# Side-chain swaps in a minibinder against Funneliformis chorismate mutase

The binder covered a patch of Funneliformis chorismate mutase made up of one face of a helix, the loop leading into it, and a neighbouring segment containing methionine and tyrosine. All structures and binding effects described here were computed, and none was measured.

Target sequence: MNFISGNPEECISLPKLRDTLIRLEDTIIFALIERAQYSVNKNIYEPGMYKYEQSKGFDGSFLEYFLSEVEKVHGDDQNYGSAATRDVECLQALSQRIHYGKFVAEAKFRDPELQHKYIEYIKNRDVEAIETLLTNKKVEDALLRRLRRKALIYGQDITEHGGINLDNLQTTQHLKIKVDVVVELYEKWVIPLTKQVEVEYLLIRLDNEKKK

Starting binder, 76 residues: GSKELIPAIIHQSILFTAYLFKHFNLSRRTRRRILKEFDELIKTLLKYKKAGASEEKILEKADEFLKKIKKILEEN

At the start, the binder's first helix laid Pro7, Ile14, Ala18 and Phe21 across the target from Gly48–Tyr50 to Ala84, Thr85 and Val88. Its second helix ran along target residues Gln78–Thr85, touching them through Leu35, Phe38, Asp39, Ile42, Lys43 and Leu46. Each mutant was built on the current lead, the best design so far, and compared with it.

## Glycine in place of Lys22 and arginine in place of Leu35

Our model estimated that these two swaps together sharply diminished binding. Binder Lys22 had only grazed the target's Gln92 and Gln96, while Leu35 had rested on Ser82 and Thr85. The mutant could not be placed reliably on the target. Glycine can destabilize a helix, and arginine brings charge to a nonpolar contact, but the pair did not reveal which mattered. Neither was kept.

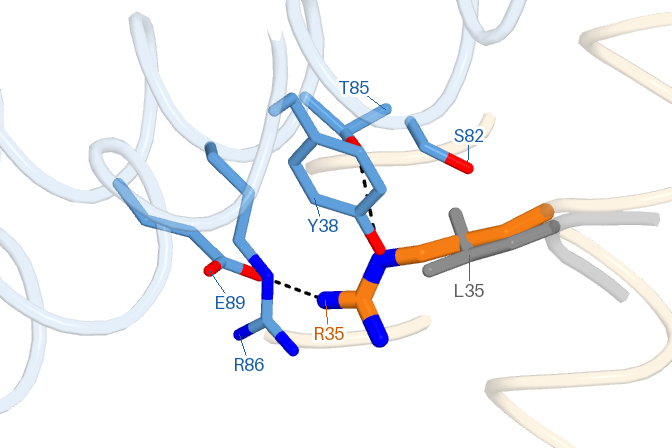
Arginine in place of binder Leu35 near target Ser82, Thr85, Arg86 and Glu89, with the old side chain gray, the new one orange and target residues blue. Here and below, any dashes link polar atoms that lie close in one sampled model; a bond that most other predictions lack is treated as absent in the text.

## Histidine in place of Thr17

Introducing histidine at this first-helix position gave looser predicted binding. Like the threonine, it only brushed target Thr85. Binder Ile10, Leu46 and Lys49 found new contacts with Tyr50, Asn43 and Gly48, but Ala18 left Val88, Phe21 left Thr85 and Leu46 left Tyr80. The larger ring may have nudged the binder off the target helix. Thr17 stayed.

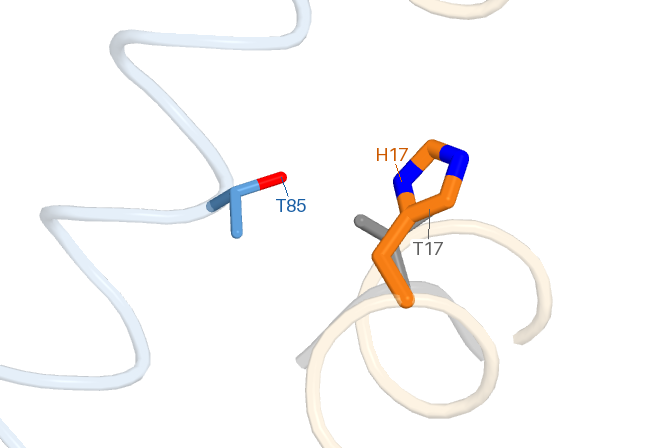
Histidine in place of binder Thr17, beside target Thr85.

## Tyrosine in place of Leu35

Modelled binding strength for the tyrosine mutant seemed lower than for the current lead. The ring still lay against target Ser82 and Thr85, and binder Ile6, Ile10 and Ile42 picked up Met49, Tyr50 and Gly81. However, Ala18 and Phe21 again lost Val88 and Thr85, suggesting that extra bulk here displaced the first helix. Leucine was retained.

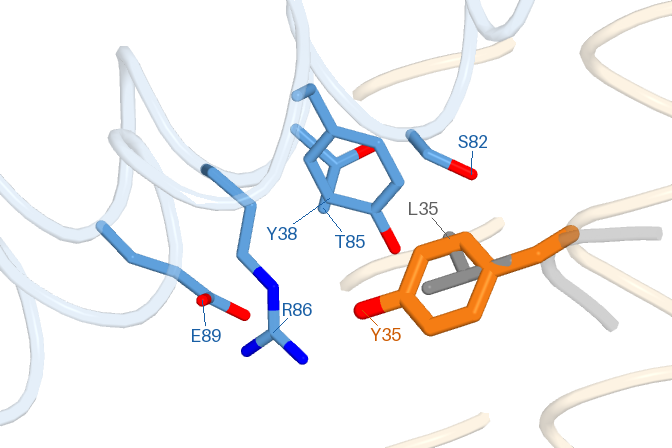
Tyrosine in place of binder Leu35, near target Ser82, Thr85, Arg86 and Glu89.

## Tyrosine in place of Ile14

The predicted outcome of this swap was a large loss of binding. Binder Ile14 had nestled among the target's Tyr50, Ala84 and Val88, and with tyrosine no dependable complex emerged. The space probably could not hold a long, rigid ring. The swap was dropped.

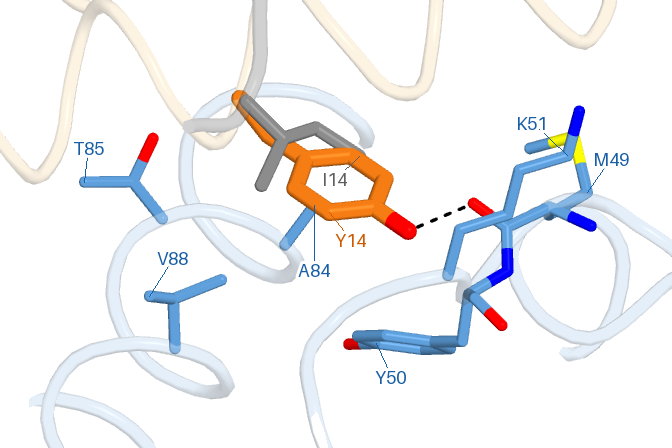
Tyrosine in place of binder Ile14, with target Tyr50, Ala84, Val88 and their neighbours.

## Valine in place of Ile42

The binder with valine at position 42 was predicted to outbind the current lead. Both side chains leaned on target Tyr80, so the contacts did not explain the gain. Valine, one carbon smaller, may have let the second helix settle more comfortably. This mutant became the current lead.

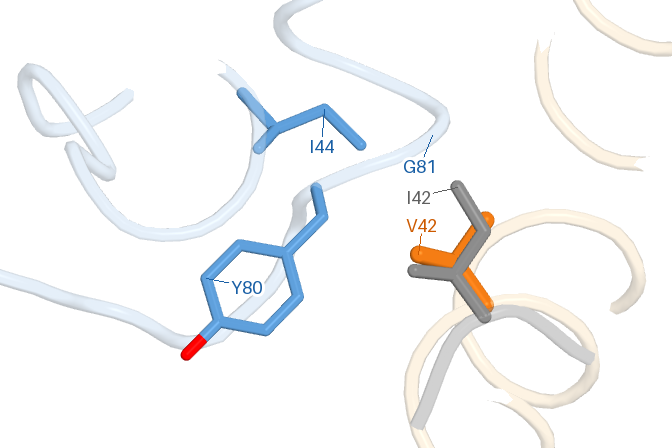
Valine in place of binder Ile42, near target Ile44, Tyr80 and Gly81.

## Tyrosine in place of His11

Our model estimated that tyrosine here diminished binding. Binder His11, on the first helix, had made only glancing contact with target Tyr52. Tyrosine pressed against Tyr52 and Glu53 and hydrogen-bonded to Glu53. These added contacts left the decline unexplained, and His11 stayed.

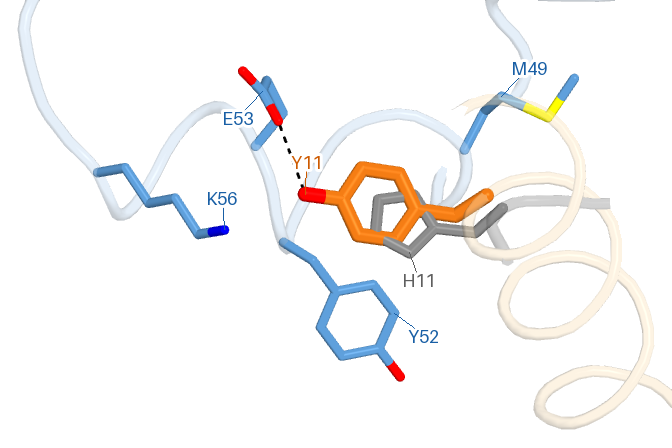
Tyrosine in place of binder His11, near target Tyr52 and Glu53.

## Histidine in place of Phe38

With histidine introduced at position 38, computed binding held about steady. Both rings lay on target Gly81. Glycine has no side chain and leaves its backbone exposed, so a flat ring of either polarity could plausibly cover it. The lead kept Phe38.

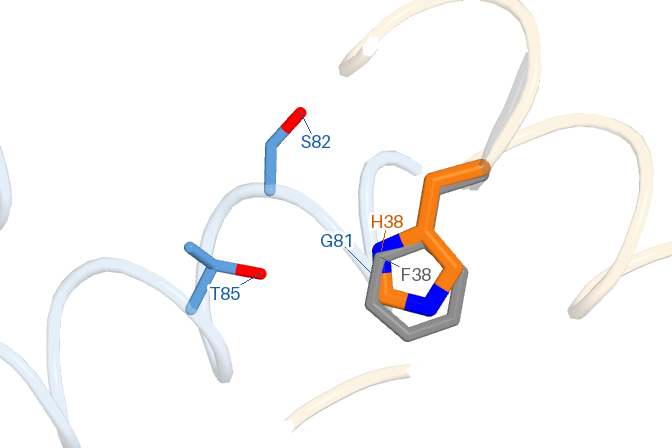
Histidine in place of binder Phe38, near target Gly81, Ser82 and Thr85.

## Glutamate in place of Lys43

Predicted binding strength for the glutamate mutant fell below that of the current lead. Binder Lys43 had lain along target Gln78 and Tyr80, whereas glutamate made no lasting contact. The shorter side chain probably could not replace lysine's long hydrocarbon stem, although the reversed charge may also have mattered. Lys43 remained.

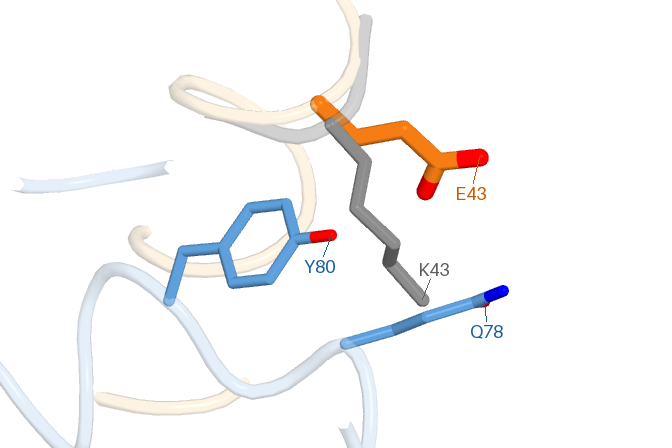
Glutamate in place of binder Lys43, beside target Gln78 and Tyr80.

## Leucine in place of Phe38 and serine in place of Asp39

The computed outcome of this pair was a severe loss of binding. Binder Phe38 had covered target Gly81. Asp39 had sat against Asn79 and hydrogen-bonded to the backbone of Gly81 and Ser82, as well as to the Ser82 side chain. The mutant had no trustworthy docked position. A carboxylate suits the exposed backbone NH groups at the start of a helix, and serine would be a poor substitute, but the leucine could also have contributed. Both swaps were discarded.

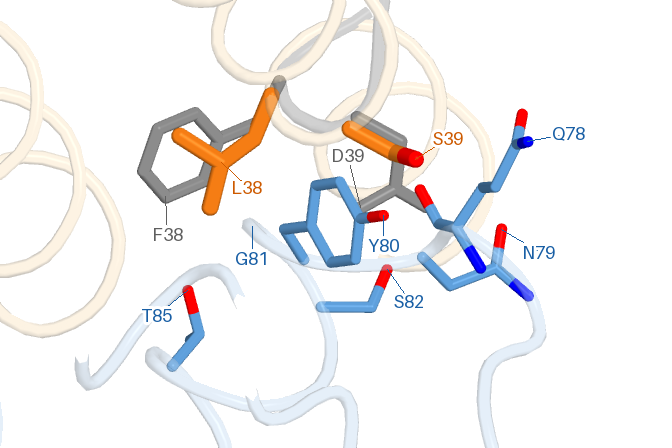
Leucine and serine in place of binder Phe38 and Asp39, laid onto the earlier design's pose beside target Gln78–Ser82 and Thr85.

## Lysine in place of Leu46

The binder with lysine at position 46 was expected to underperform the current lead. The leucine had touched target Met49 and Tyr80. Lysine kept Tyr80 and gave up Met49, while forming a hydrogen bond to the Asn43 backbone and a salt bridge with Glu46. Those polar gains perhaps did not repay the cost of drawing a charge out of water. Leucine stayed.

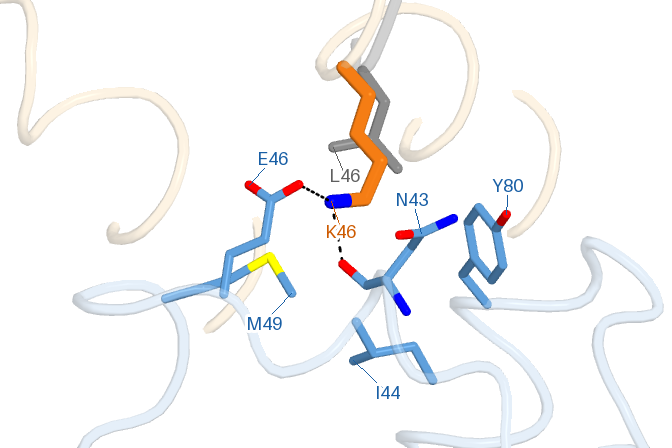
Lysine in place of binder Leu46, among target Asn43, Glu46, Met49 and Tyr80.

## Arginine in place of Leu35

Our model estimated that this swap on its own diminished binding. Where leucine had rested on target Ser82 and Thr85, arginine lay against Ser82 and Arg86, hydrogen-bonded to Thr85 and formed a salt bridge with Glu89. It also brought its positive charge close to that of Arg86. Binder Phe38 gained contact with Thr85, but Phe21 lost it, as had happened with tyrosine at position 35. Bulk therefore seemed a shared problem, possibly compounded here by repulsion, and the swap was not kept.

The decline was milder than with glycine also in place of Lys22. This hinted that the glycine had added to the earlier loss, though the lead had since acquired Val42.

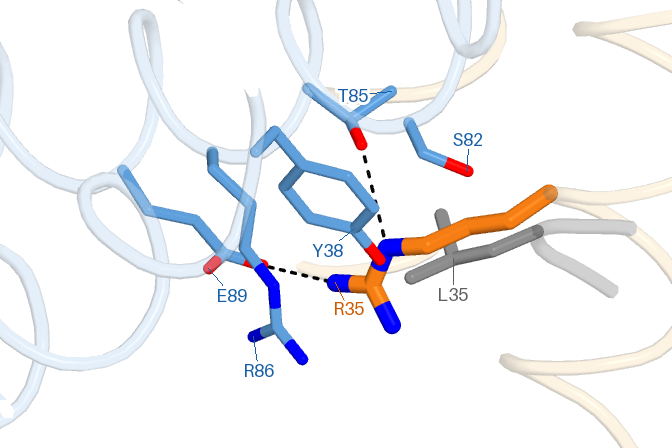
Arginine in place of binder Leu35, with target Ser82, Thr85, Arg86 and Glu89.

## Proline in place of Asp39

Introducing proline gave far looser predicted binding, and no convincing complex. Proline could not reproduce the aspartate's hydrogen bonds to target Gly81 and Ser82, and it probably distorted the binder's second helix too. Asp39 was retained.

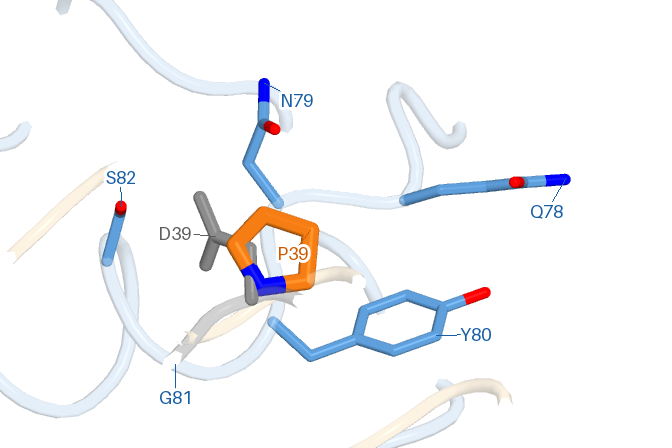
Proline in place of binder Asp39, laid onto the earlier design's pose beside target Gln78–Ser82.

## Threonine in place of Asp39

Modelled binding strength for the threonine mutant seemed far lower than for the current lead, and its placement was again uncertain. Threonine can form hydrogen bonds, but a lone neutral hydroxyl apparently could not stand in for a carboxylate against target Gly81 and Ser82. The lead was unchanged.

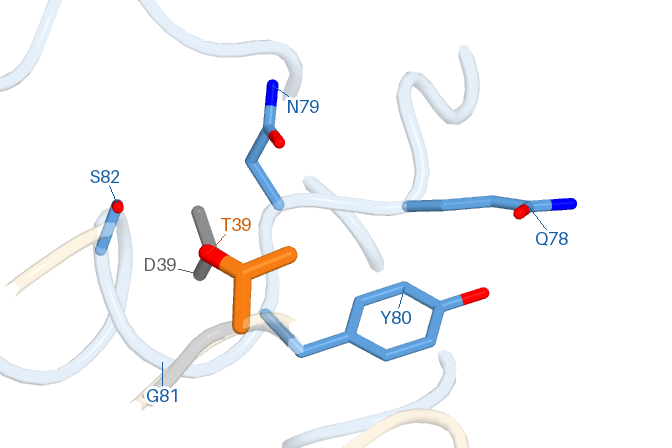
Threonine in place of binder Asp39, superimposed on the earlier design's pose near target Gln78–Ser82.

## Methionine in place of Leu46

The predicted outcome of methionine here was no real change in binding. It preserved the contact with target Tyr80 and exchanged Met49 for Asn43. Since lysine had also lost Met49 and fared worse, an uncharged, nonpolar side chain seemed more important than that particular contact. Leu46 remained in the lead.

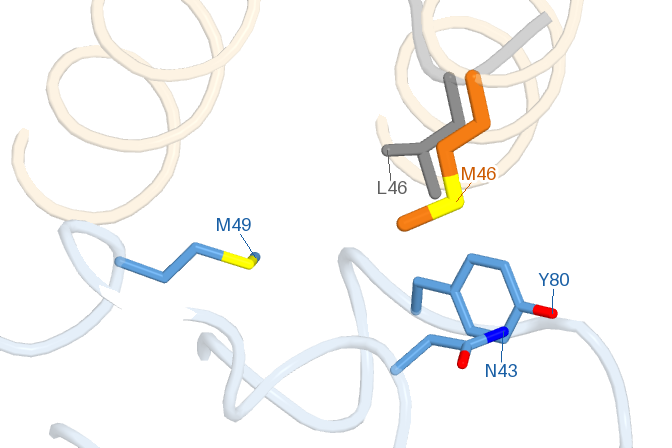
Methionine in place of binder Leu46, near target Asn43, Met49 and Tyr80.

## Leucine in place of Asp39

The binder with leucine at position 39 was predicted to underperform the current lead by a wide margin, with no reliable fit to the target. Leucine roughly resembles aspartate in shape but offers no side-chain hydrogen bonds to target Gly81 or Ser82. Together with the other swaps here, this pointed to the carboxylate as the feature that mattered. Aspartate stayed.

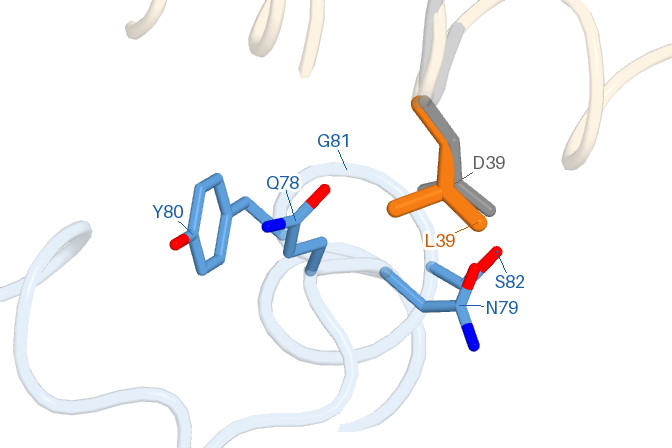
Leucine in place of binder Asp39, laid onto the earlier design's pose near target Gln78–Ser82.

## Valine in place of Thr17

Our model estimated that valine here boosted binding. In the current lead, binder Thr17 rested on target Thr85, and valine did the same. Elsewhere, binder Lys49 gained a salt bridge with target Glu46. Valine exchanges threonine's hydroxyl for a methyl group, which probably suited the Thr85 methyl without adding the bulk of histidine. This mutant, carrying Val17 and Val42, became the current lead.

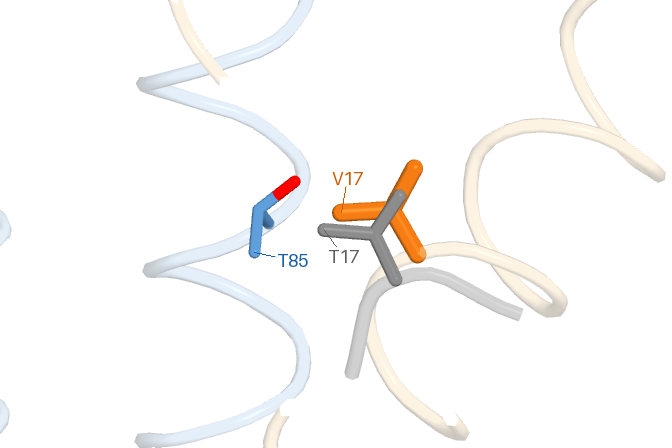
Valine in place of binder Thr17, beside target Thr85.

## Glutamate in place of Ala8 and serine in place of Ile14

Introducing these two swaps gave tighter predicted binding. Binder Ala8 had no regular target partner, whereas Glu8 formed a salt bridge with Lys51. Ile14 had been touching target Tyr50 and Ala84, and the smaller serine kept only Ala84. Binder Leu15 now reached Val88, and Asp39 added a hydrogen bond to the Tyr80 backbone. It no longer packed against Ser82 but remained hydrogen-bonded to it.

The new charge pair may have helped, and the smaller residue may have allowed a closer approach, consistent with tyrosine's poor showing at position 14. Neither swap was tested alone, so the credit could not be divided. Both entered the current lead.

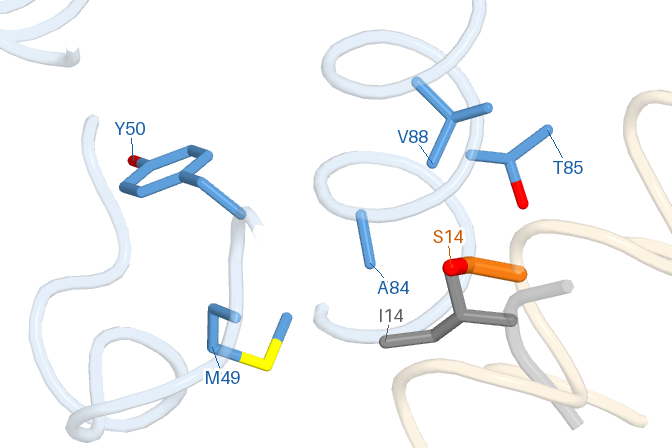
Serine in place of binder Ile14, with target Tyr50, Ala84, Val88 and their neighbours.

## Tryptophan in place of Phe21

Computed binding strength for the tryptophan mutant seemed lower than for the current lead. Binder Phe21 had rested on target Thr85, but tryptophan only skimmed Arg86 and Glu89. Binder Lys49 gained contact with Gly48, while Leu46 lost Tyr80. The larger ring apparently did not fit over Thr85, and Phe21 was kept.

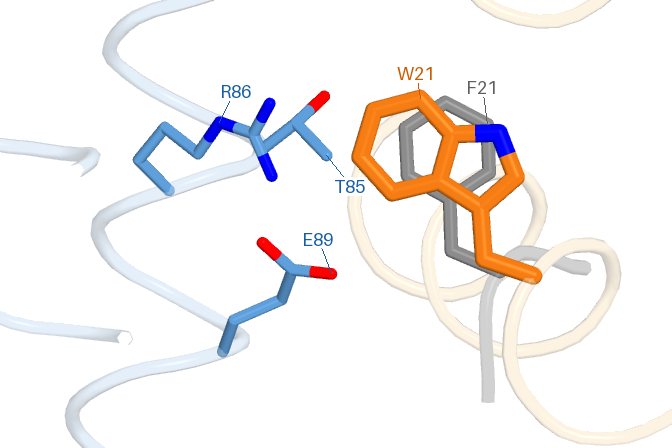
Tryptophan in place of binder Phe21, near target Thr85, Arg86 and Glu89.

## The resulting design and the target's preferences

The best design overall carried glutamate in place of Ala8, serine in place of Ile14, and valines in place of Thr17 and Ile42. It was predicted to bind far better than the starting binder, with a confidently modelled interface.

Final binder: GSKELIPEIIHQSSLFVAYLFKHFNLSRRTRRRILKEFDELVKTLLKYKKAGASEEKILEKADEFLKKIKKILEEN

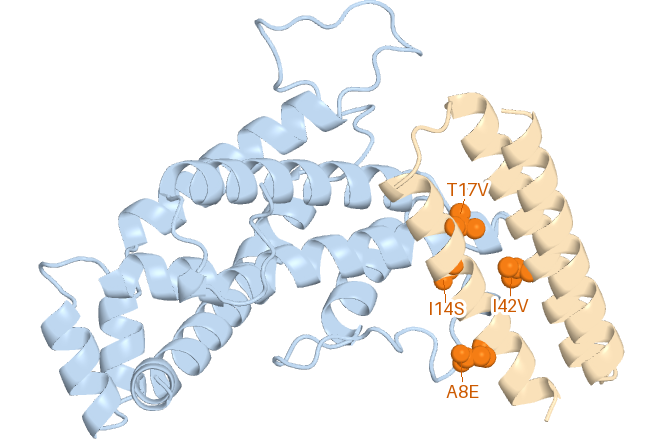
The whole final complex, with the target pale blue, the binder pale orange and the side chains that differ from the start shown as orange spheres.

Above all, the predictions favored aspartate at binder position 39, hydrogen-bonded to the target's Tyr80–Ser82 backbone and the Ser82 side chain. Around it they favored a flat ring at 38 over Gly81, and compact Val42, long Lys43 and nonpolar leucine or methionine at 46 against Tyr80. Target Thr85 was best served by binder Val17, Phe21 and Leu35, while Leu15 and Ala18 covered Val88 and Ile10 and His11 met Met49 and Lys51. A small serine at 14 against Ala84 and a glutamate at 8 facing Lys51 were favored as a pair.

The predictions argued against replacing Asp39, against larger side chains at binder positions 11, 14, 17, 21 and 35, and against glutamate at 43 or lysine at 46. Added hydrogen bonds or salt bridges did not guarantee a predicted gain, particularly when they came at the expense of existing nonpolar packing.